# Antibody mutations at an acidic surface of a Thermoprotei lipoate–protein ligase

The site on this lipoate–protein ligase from Thermoprotei posed a mixed chemical problem. A loop rich in aromatic residues ran into a helix bearing both glutamates and leucines, with a polar, asparagine-containing segment alongside. An antibody had to cover the nonpolar surface without stripping water from neighbouring charged groups and leaving them unpaired.

Target sequence: MLRKFVFKAKKGLIRVKVDANGTIHEIQITGDFFIYPEEALPLLEKKLIGTPYEKEEVKRAISSFVRENNVQMPFVTEEDFVRAIMGES

Starting antibody Fv: VH: QVQLQESGPGLVKPSETLSLTCTVSGFSITSEANHWVRQAPGKGLEWLGVILPDGITVYNTPFTSRLTISVDTSKNQFSLKLSSVTAADTAVYYCARVNKMSQQHWGQGTLVTVSS VL: EIVLTQSPDFQSVTPKEKVTITCRASQSIGLMFHWYQQKPDQSPKLLIKHIDWLQSGIPSRFSGSGSGTDFTLTINSLEAEDAATYYCQQGRNKPLTFGQGTKLEIK

Modelled complex:
């Protein structure tokens, strides 16, 4: 099932297009935010493919990815991404 | 098409400041990470530093006291200044960018020789 | 600082042979590992990003593999045009670092 969300973070917007049926089949994350290394965002999208579309599973996947790859996000949080992906705003 | 071109003096005297400009066409530099890399003749690649979209600069450790990377958004340019140069700073200097889609673009490189 | 050590430093190779270049990192680097090709008097060219993602326009005879600290670039059936210096690079930690390079020459 295809879903589109816009989440307003403190400094910017996170836009998500997610197609999930129990698990995430396709996801695109865009918006007005900073993330480093510069290539982290497409890798996070790839990591999320096959993740159960449930808040705690998405949270775990994002947290693991951020730590493994030393990802920096100066003005948005991991929780902001979780909420954006799950459509909680 | 994104293109990057380095420009600046090809010869710099010891103890002076090496100054280079990278002119970017095709996109705005404010959405990108903008890097400088150099290569001494016959040697490997050495990362010098980056200016990030949020304005923060990060420099390689040996260069923290001598290197400044800056942007001029009105000209869509970013630049490098390396002070107190010696013959060891003779190299080809490359500018490069990485966008949010992980695409990389490199300039052609410019040789800077440090010599009396 | 993450140190990348390539092997070998130099190799002279006959066309159509398989070539393997290795890169060892001083600590784990996750997915932020890349391979570049540089021909004489040219800027570096990205071949493979994120360990195994072959870039558009790069021949399929190039492949990448590895994880953690040990990574490999493989060239199956080497072509004369593959004569170049190859560098690995990590993007996990700043300062970003490159391996010392592997120069391939064709007989």

All structures and binding outcomes described here came from computational prediction, and none was measured. Antibody residues carry the prefix H: or L: for the heavy or light chain, and unprefixed residues belong to the target. Numbering runs sequentially along each chain and follows no antibody scheme. Each design was built from, and compared with, the best one up to that point, called the reference.

## Design 1: H:V98W and H:K100G

The predicted affinity conferred by H:V98W with H:K100G trailed far behind that of the reference, the starting Fv. Both CDR-H3 residues had made only glancing contacts, H:Val98 with Glu38 and Glu39, and H:Lys100 with Gly31, Phe33, Glu38 and Pro42. The variant could not be placed reliably on the target. Tryptophan may have crowded the site, or glycine may have loosened the loop, but the two effects could not be separated.

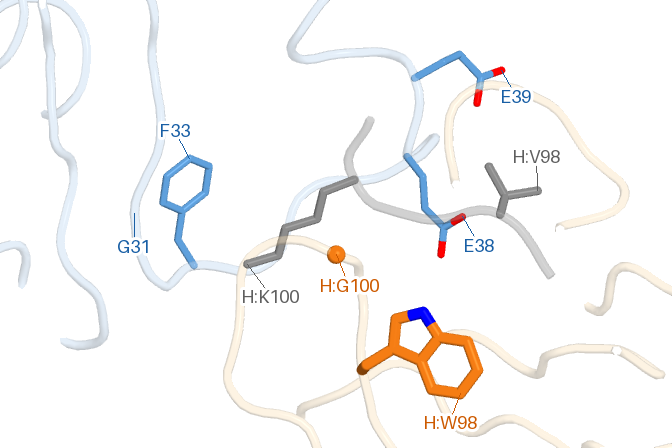
H:K100G and H:V98W near Gly31, Phe33, Glu38 and Glu39, with old side chains in gray, new ones in orange and target residues in blue. These views use one predicted model apiece and draw its polar contacts as dashes; some don't hold up in repeat predictions, and the text doesn't count them.

## Design 2: H:D54Y and L:N93I

Against the reference, the variant with H:D54Y and L:N93I lost heavily on predicted affinity. H:Asp54 in CDR-H2 had rested against Phe34 and Tyr36, with a hydrogen bond from its backbone to Tyr36, while L:Asn93 in CDR-L3 had hydrogen-bonded to Asn70. No dependable binding mode emerged. Isoleucine could not supply the amide's bond and tyrosine added considerable bulk, so either mutation could have been responsible.

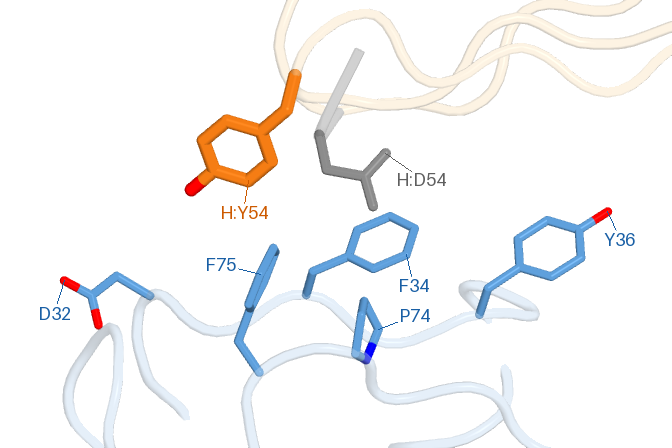
H:D54Y with target residues Asp32, Phe34, Tyr36, Pro74 and Phe75.

## Design 3: L:G30R and L:G91D

The variant carrying L:G30R and L:G91D was modelled as a far worse binder than the reference. L:Gly30 in CDR-L1 had grazed Glu68 and Asn69, and L:Gly91 in CDR-L3 had grazed Pro37. The position of the mutated antibody was uncertain. Either glycine may have occupied a space too tight for its replacement, and the aspartate may also have been repelled by nearby Glu39.

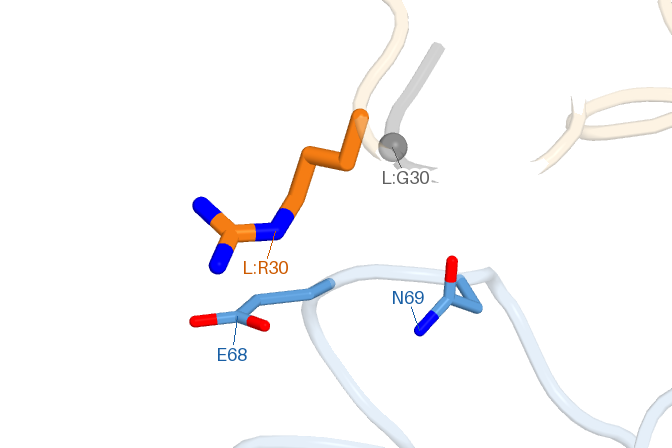
L:G30R beside Glu68 and Asn69, with the variant superimposed on the reference pose.

## Design 4: H:L52E

Given H:L52E, the variant was expected to fall short of the reference in binding the target. H:Leu52 in CDR-H2 had lain against Tyr36, and the glutamate variant gave no trustworthy complex. A carboxylate is costly to remove from water, which probably made it a poor substitute for leucine beside an aromatic ring.

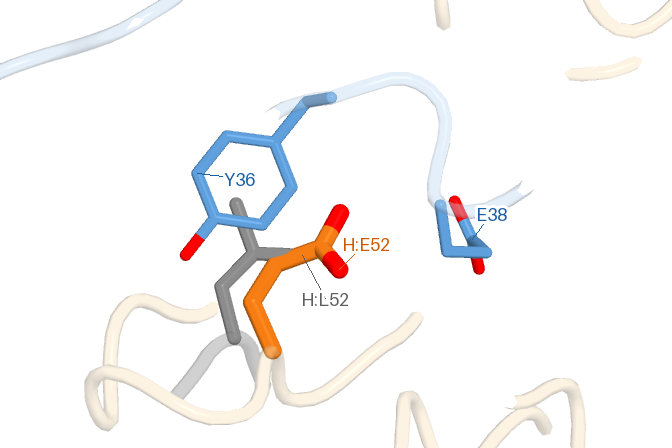
H:L52E next to Tyr36 and Glu38.

## Design 5: L:G91S

For L:G91S, the binding prediction was essentially unchanged from the reference. The marginal contact of glycine with Pro37 gave way to an equally marginal one between serine and Glu39. Elsewhere, H:Ala33 lost its packing against Glu38, as did L:Met32 against Glu39. Serine appeared to be tolerated without forming a useful bond, and the starting Fv remained the reference.

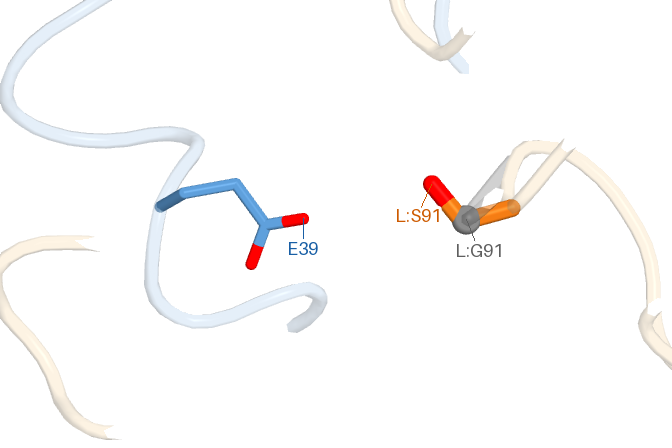
L:G91S alongside Glu39.

## Design 6: H:L52I

Relative to the reference, H:L52I greatly weakened the predicted association with the target. Leucine had packed against Tyr36, whereas the isoleucine variant had no well-defined placement. Because the two side chains share size and nonpolar character, the result suggested a sensitivity to shape, with isoleucine branching closer to the backbone. The contacts did not explain why the loss was so large.

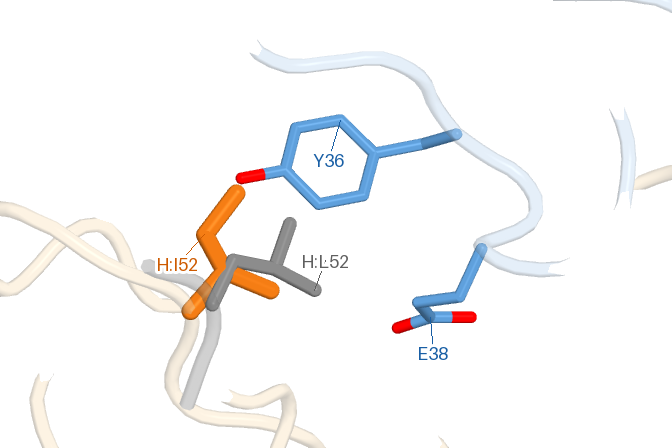
H:L52I next to Tyr36 and Glu38.

## Design 7: L:H50V and L:R92T

The computed affinity with L:H50V and L:R92T fell far below that of the reference. L:His50 in CDR-L2 had contacted Glu39 and Leu43. L:Arg92 in CDR-L3 had hydrogen-bonded to the backbone of Arg67 and Glu68 while lying along Asn69 and Asn70. The new complex was too uncertain to interpret, although both short, branched replacements plausibly lacked the reach of the original residues.

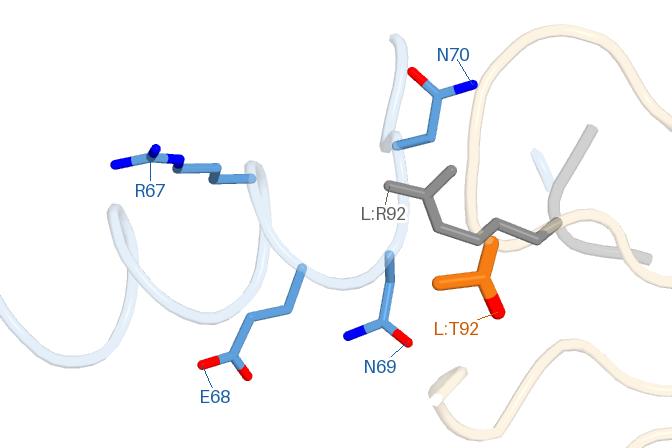
L:R92T with the target segment Arg67, Glu68, Asn69 and Asn70.

## Design 8: H:M101R and H:S102A

Against the reference, the variant with H:M101R and H:S102A won on predicted affinity. In CDR-H3, H:Met101 had made no stable target contact, whereas arginine formed a salt bridge with Glu45. Alanine preserved the serine's packing against Glu39. Neighbouring H:Lys100 gained a hydrogen bond to the Phe33 backbone and contacts with Ile35 and Leu41, although L:Arg92 lost its bond to Arg67 and its packing against Asn69.

Pairing a target carboxylate with a long, positive side chain was a plausible source of the gain, but the alanine's share was not tested separately. This design became the reference.

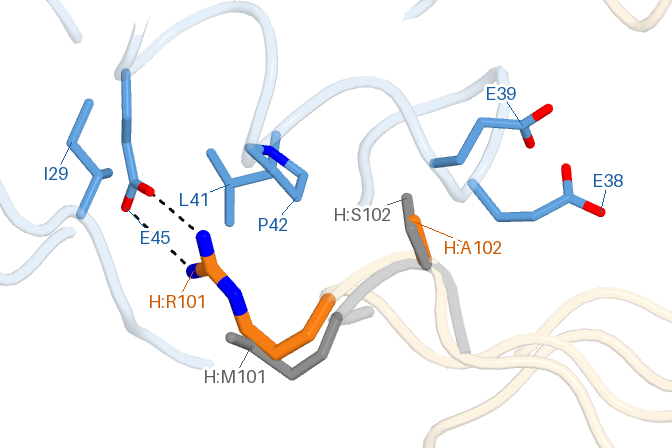
H:S102A and H:M101R among Ile29, Glu38, Glu39, Leu41, Pro42 and Glu45.

## Design 9: H:R101L and L:H50P

The variant bearing H:R101L and L:H50P was predicted to be a much poorer binder than the reference. No reliable arrangement of the complex was found. Leucine could not maintain the salt bridge with Glu45, while proline removed the imidazole that had met Glu39 and Leu43 and may have distorted CDR-L2. The loss could have arisen on either chain.

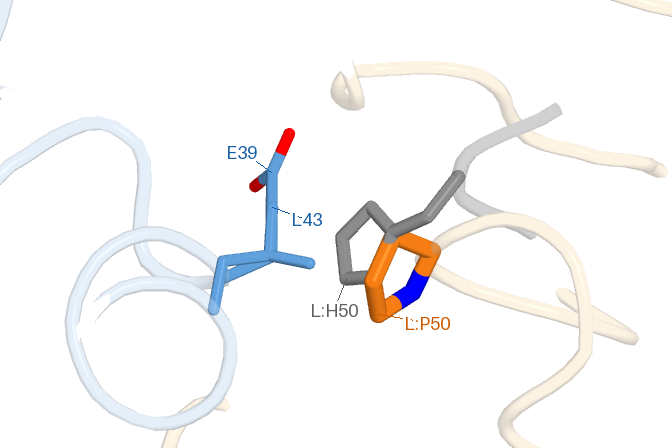
L:H50P beside Glu39 and Leu43.

## Design 10: H:P53N and L:R92A

With H:P53N and L:R92A, the variant was expected to bind less well than the reference. H:Pro53 in CDR-H2 had contacted both Phe34 and Tyr36, but asparagine kept only Phe34. L:Arg92 had hydrogen-bonded to the Glu68 backbone and, through its own backbone, to Asn70, whereas alanine merely brushed Pro37, Asn69 and Asn70. The bond from L:Asn93 to Asn70 and the contact of L:Trp53 with Pro42 also disappeared. Thinner contact at both the aromatic loop and the polar segment probably accounted for the result.

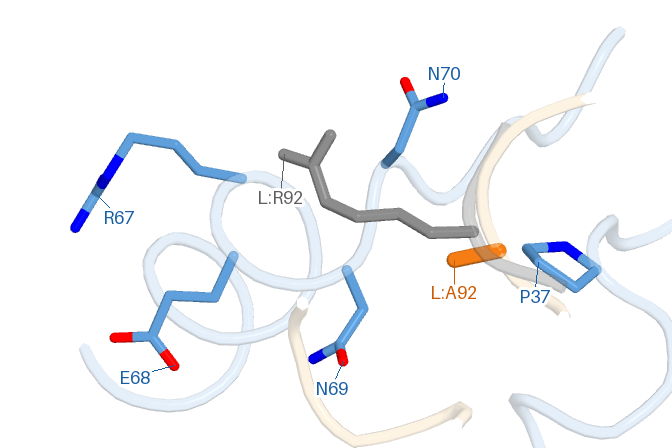
L:R92A with Pro37, Arg67, Glu68, Asn69 and Asn70.

## Design 11: H:E32S and L:M32L

For H:E32S with L:M32L, the binding prediction was greatly improved over the reference. H:Glu32 in CDR-H1 had lacked a persistent target contact, and serine only skimmed Glu38. In CDR-L1, leucine touched the same residues as methionine: Pro37, Glu39, Ala40, Leu43 and Asn69. The backbones of H:Asp54 and H:Lys100 gained hydrogen bonds to Tyr36 and Glu38, respectively, and H:Val98 settled against Glu39. H:Ala33 lost its packing against Glu38, and L:His34 lost a hydrogen bond to Glu39.

These exchanges did not readily explain so large a gain. Removing a negative charge near an acidic surface may have eased repulsion, and the less flexible leucine may have filled the same space at a lower entropic cost. Both mutations were carried forward.

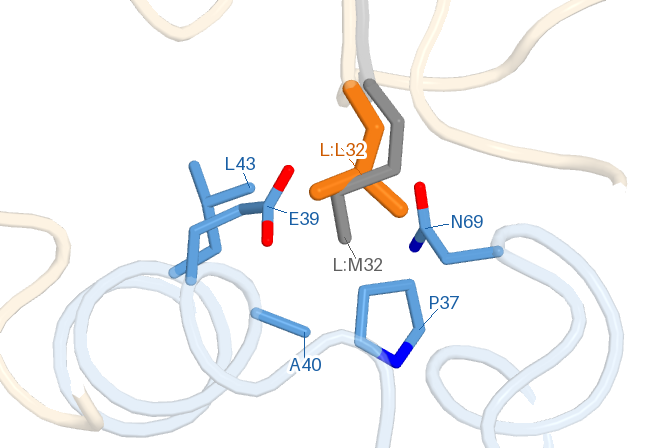
L:M32L among Pro37, Glu39, Ala40, Leu43 and Asn69.

## Design 12: L:G91S

Relative to the updated reference, L:G91S strengthened the predicted association. Glycine had only approached Pro37 and Glu39, whereas serine now hydrogen-bonded to Glu39. The same mutation had been neutral in design 5, where this bond was absent. The intervening mutations may have shifted the interface enough to bring the small hydroxyl within reach of the carboxylate. The serine was retained.

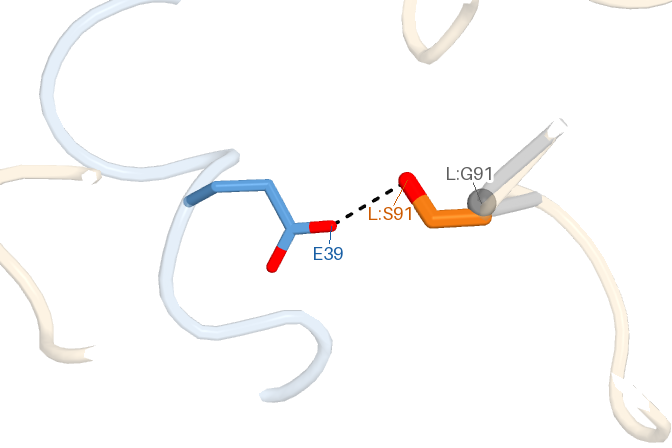
L:G91S alongside Glu39.

## Design 13: L:H50M and L:W53L

The modelled affinity conferred by L:H50M and L:W53L lagged far behind that of the reference. Methionine packed against Glu39, Pro42 and Leu43 but lacked the hydrogen bond that L:His50 had made to the Glu39 backbone. Also in CDR-L2, L:Trp53 had covered Pro42, Leu43 and Lys46, whereas leucine scarcely reached Lys46. Heavy-chain contacts rearranged, with H:His35 gaining a hydrogen bond to Glu38, H:Val98 switching from Glu39 to Glu38, and H:Ala102 losing Pro42. The new contacts apparently could not offset the combined loss of the histidine's bond and the broad indole surface.

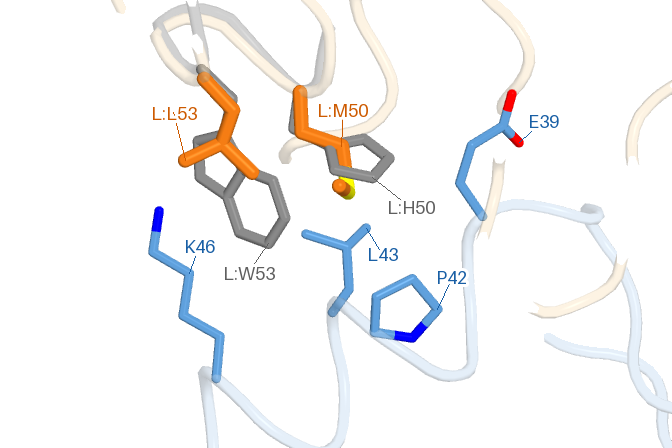
L:H50M and L:W53L with Glu39, Pro42, Leu43 and Lys46.

## Design 14: H:L52I and H:D54W

Against the reference, the variant with H:L52I and H:D54W lost on computed affinity. Isoleucine kept the Tyr36 contact and added Phe34. Tryptophan spread across Lys11, Phe34 and Phe75, but gave up the aspartate's packing and hydrogen bonds with Tyr36. H:Ile56 and H:Lys100 gained packing against Phe34 and Phe33, respectively, while H:Pro53 lost Tyr36, H:Ala102 lost Pro42 and L:Arg92 lost Asn69.

Added nonpolar contact seemed a poor exchange for specific bonds to Tyr36. However, H:L52I had been harmful alone in design 6, so the loss could not be assigned to tryptophan.

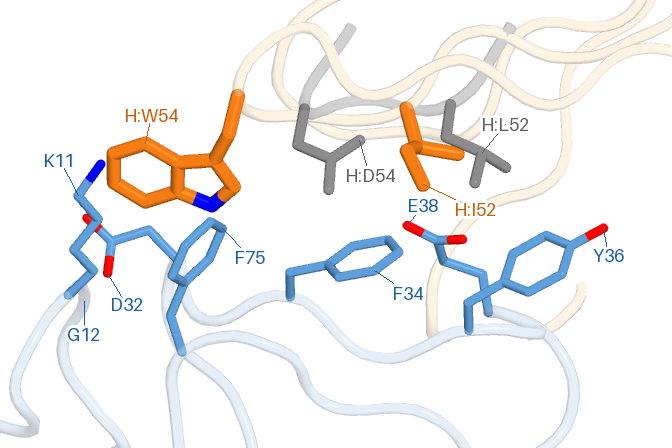
H:D54W and H:L52I with target residues including Lys11, Phe34, Tyr36 and Phe75.

## Design 15: H:Q104Y and L:Q55E

The variant carrying H:Q104Y and L:Q55E was predicted to be a better binder than the reference. H:Gln104 in CDR-H3 had not engaged the target consistently, whereas tyrosine packed against Glu39. Position L:55 in CDR-L2 made no lasting target contact as either glutamine or glutamate. Extra coverage of Glu39 by the aromatic ring offered the simplest explanation, although an indirect effect of L:Q55E could not be excluded. Both mutations were kept.

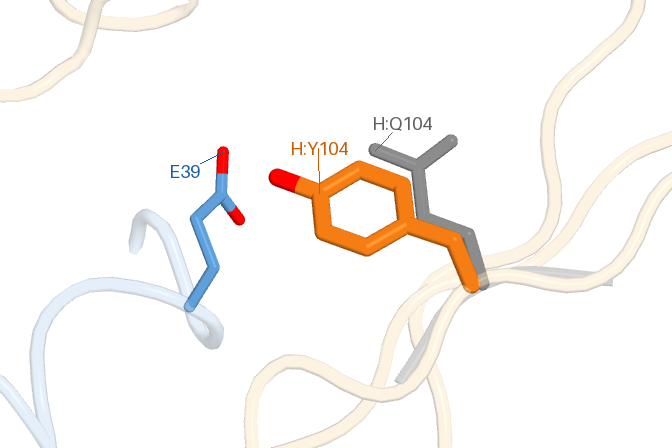
H:Q104Y beside target residue Glu39.

## The combined mutations

Design 15 was the best overall, with predicted binding far better than that of the starting Fv and a confidently modelled interface. It combined H:E32S, H:M101R, H:S102A, H:Q104Y, L:M32L, L:Q55E and L:G91S.

Final sequence: VH: QVQLQESGPGLVKPSETLSLTCTVSGFSITSSANHWVRQAPGKGLEWLGVILPDGITVYNTPFTSRLTISVDTSKNQFSLKLSSVTAADTAVYYCARVNKRAQYHWGQGTLVTVSS VL: EIVLTQSPDFQSVTPKEKVTITCRASQSIGLLFHWYQQKPDQSPKLLIKHIDWLESGIPSRFSGSGSGTDFTLTINSLEAEDAATYYCQQSRNKPLTFGQGTKLEIK

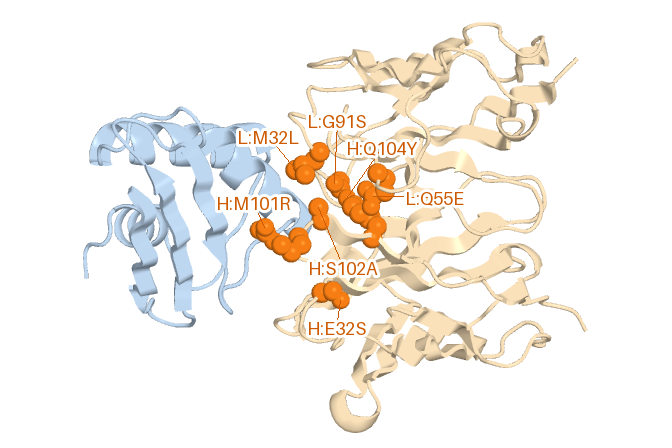
The whole final complex, with the target in pale blue, the antibody in pale orange and side chains that differ from the start as orange spheres.

## What the predictions favored

Along the acidic helix, the predictions favored positive charges and hydrogen-bond donors. H:Arg101 paired with Glu45, and H:Lys100 lay against Glu38 and Leu41 while bonding to the backbone of Gly31 and Phe33. Glu39 was the hub, receiving hydrogen bonds from L:Ser91 and L:His50 and packing from H:Val98, H:Ala102 and H:Tyr104. The nonpolar surface around Pro42 and Leu43 was covered by leucines at L:31 and L:32 and the large ring of L:Trp53.

At the aromatic loop, the preferred residues were H:Leu52 and H:Pro53 for close nonpolar packing and the compact H:Asp54 for hydrogen bonds to Tyr36. The segment from Arg67 to Asn70 was best matched by a long donor at L:92 and an amide at L:93.

The predictions disfavored glutamate or isoleucine at H:52. Less certainly, because the mutations came in pairs, they argued against acidic residues at H:32 and L:91, added bulk at H:54, H:98 and L:30, and smaller or nonpolar replacements for the hydrogen-bonding side chains. Overall, they favored a binder that fitted the nonpolar patches closely while giving the target's carboxylates and exposed backbone a polar partner.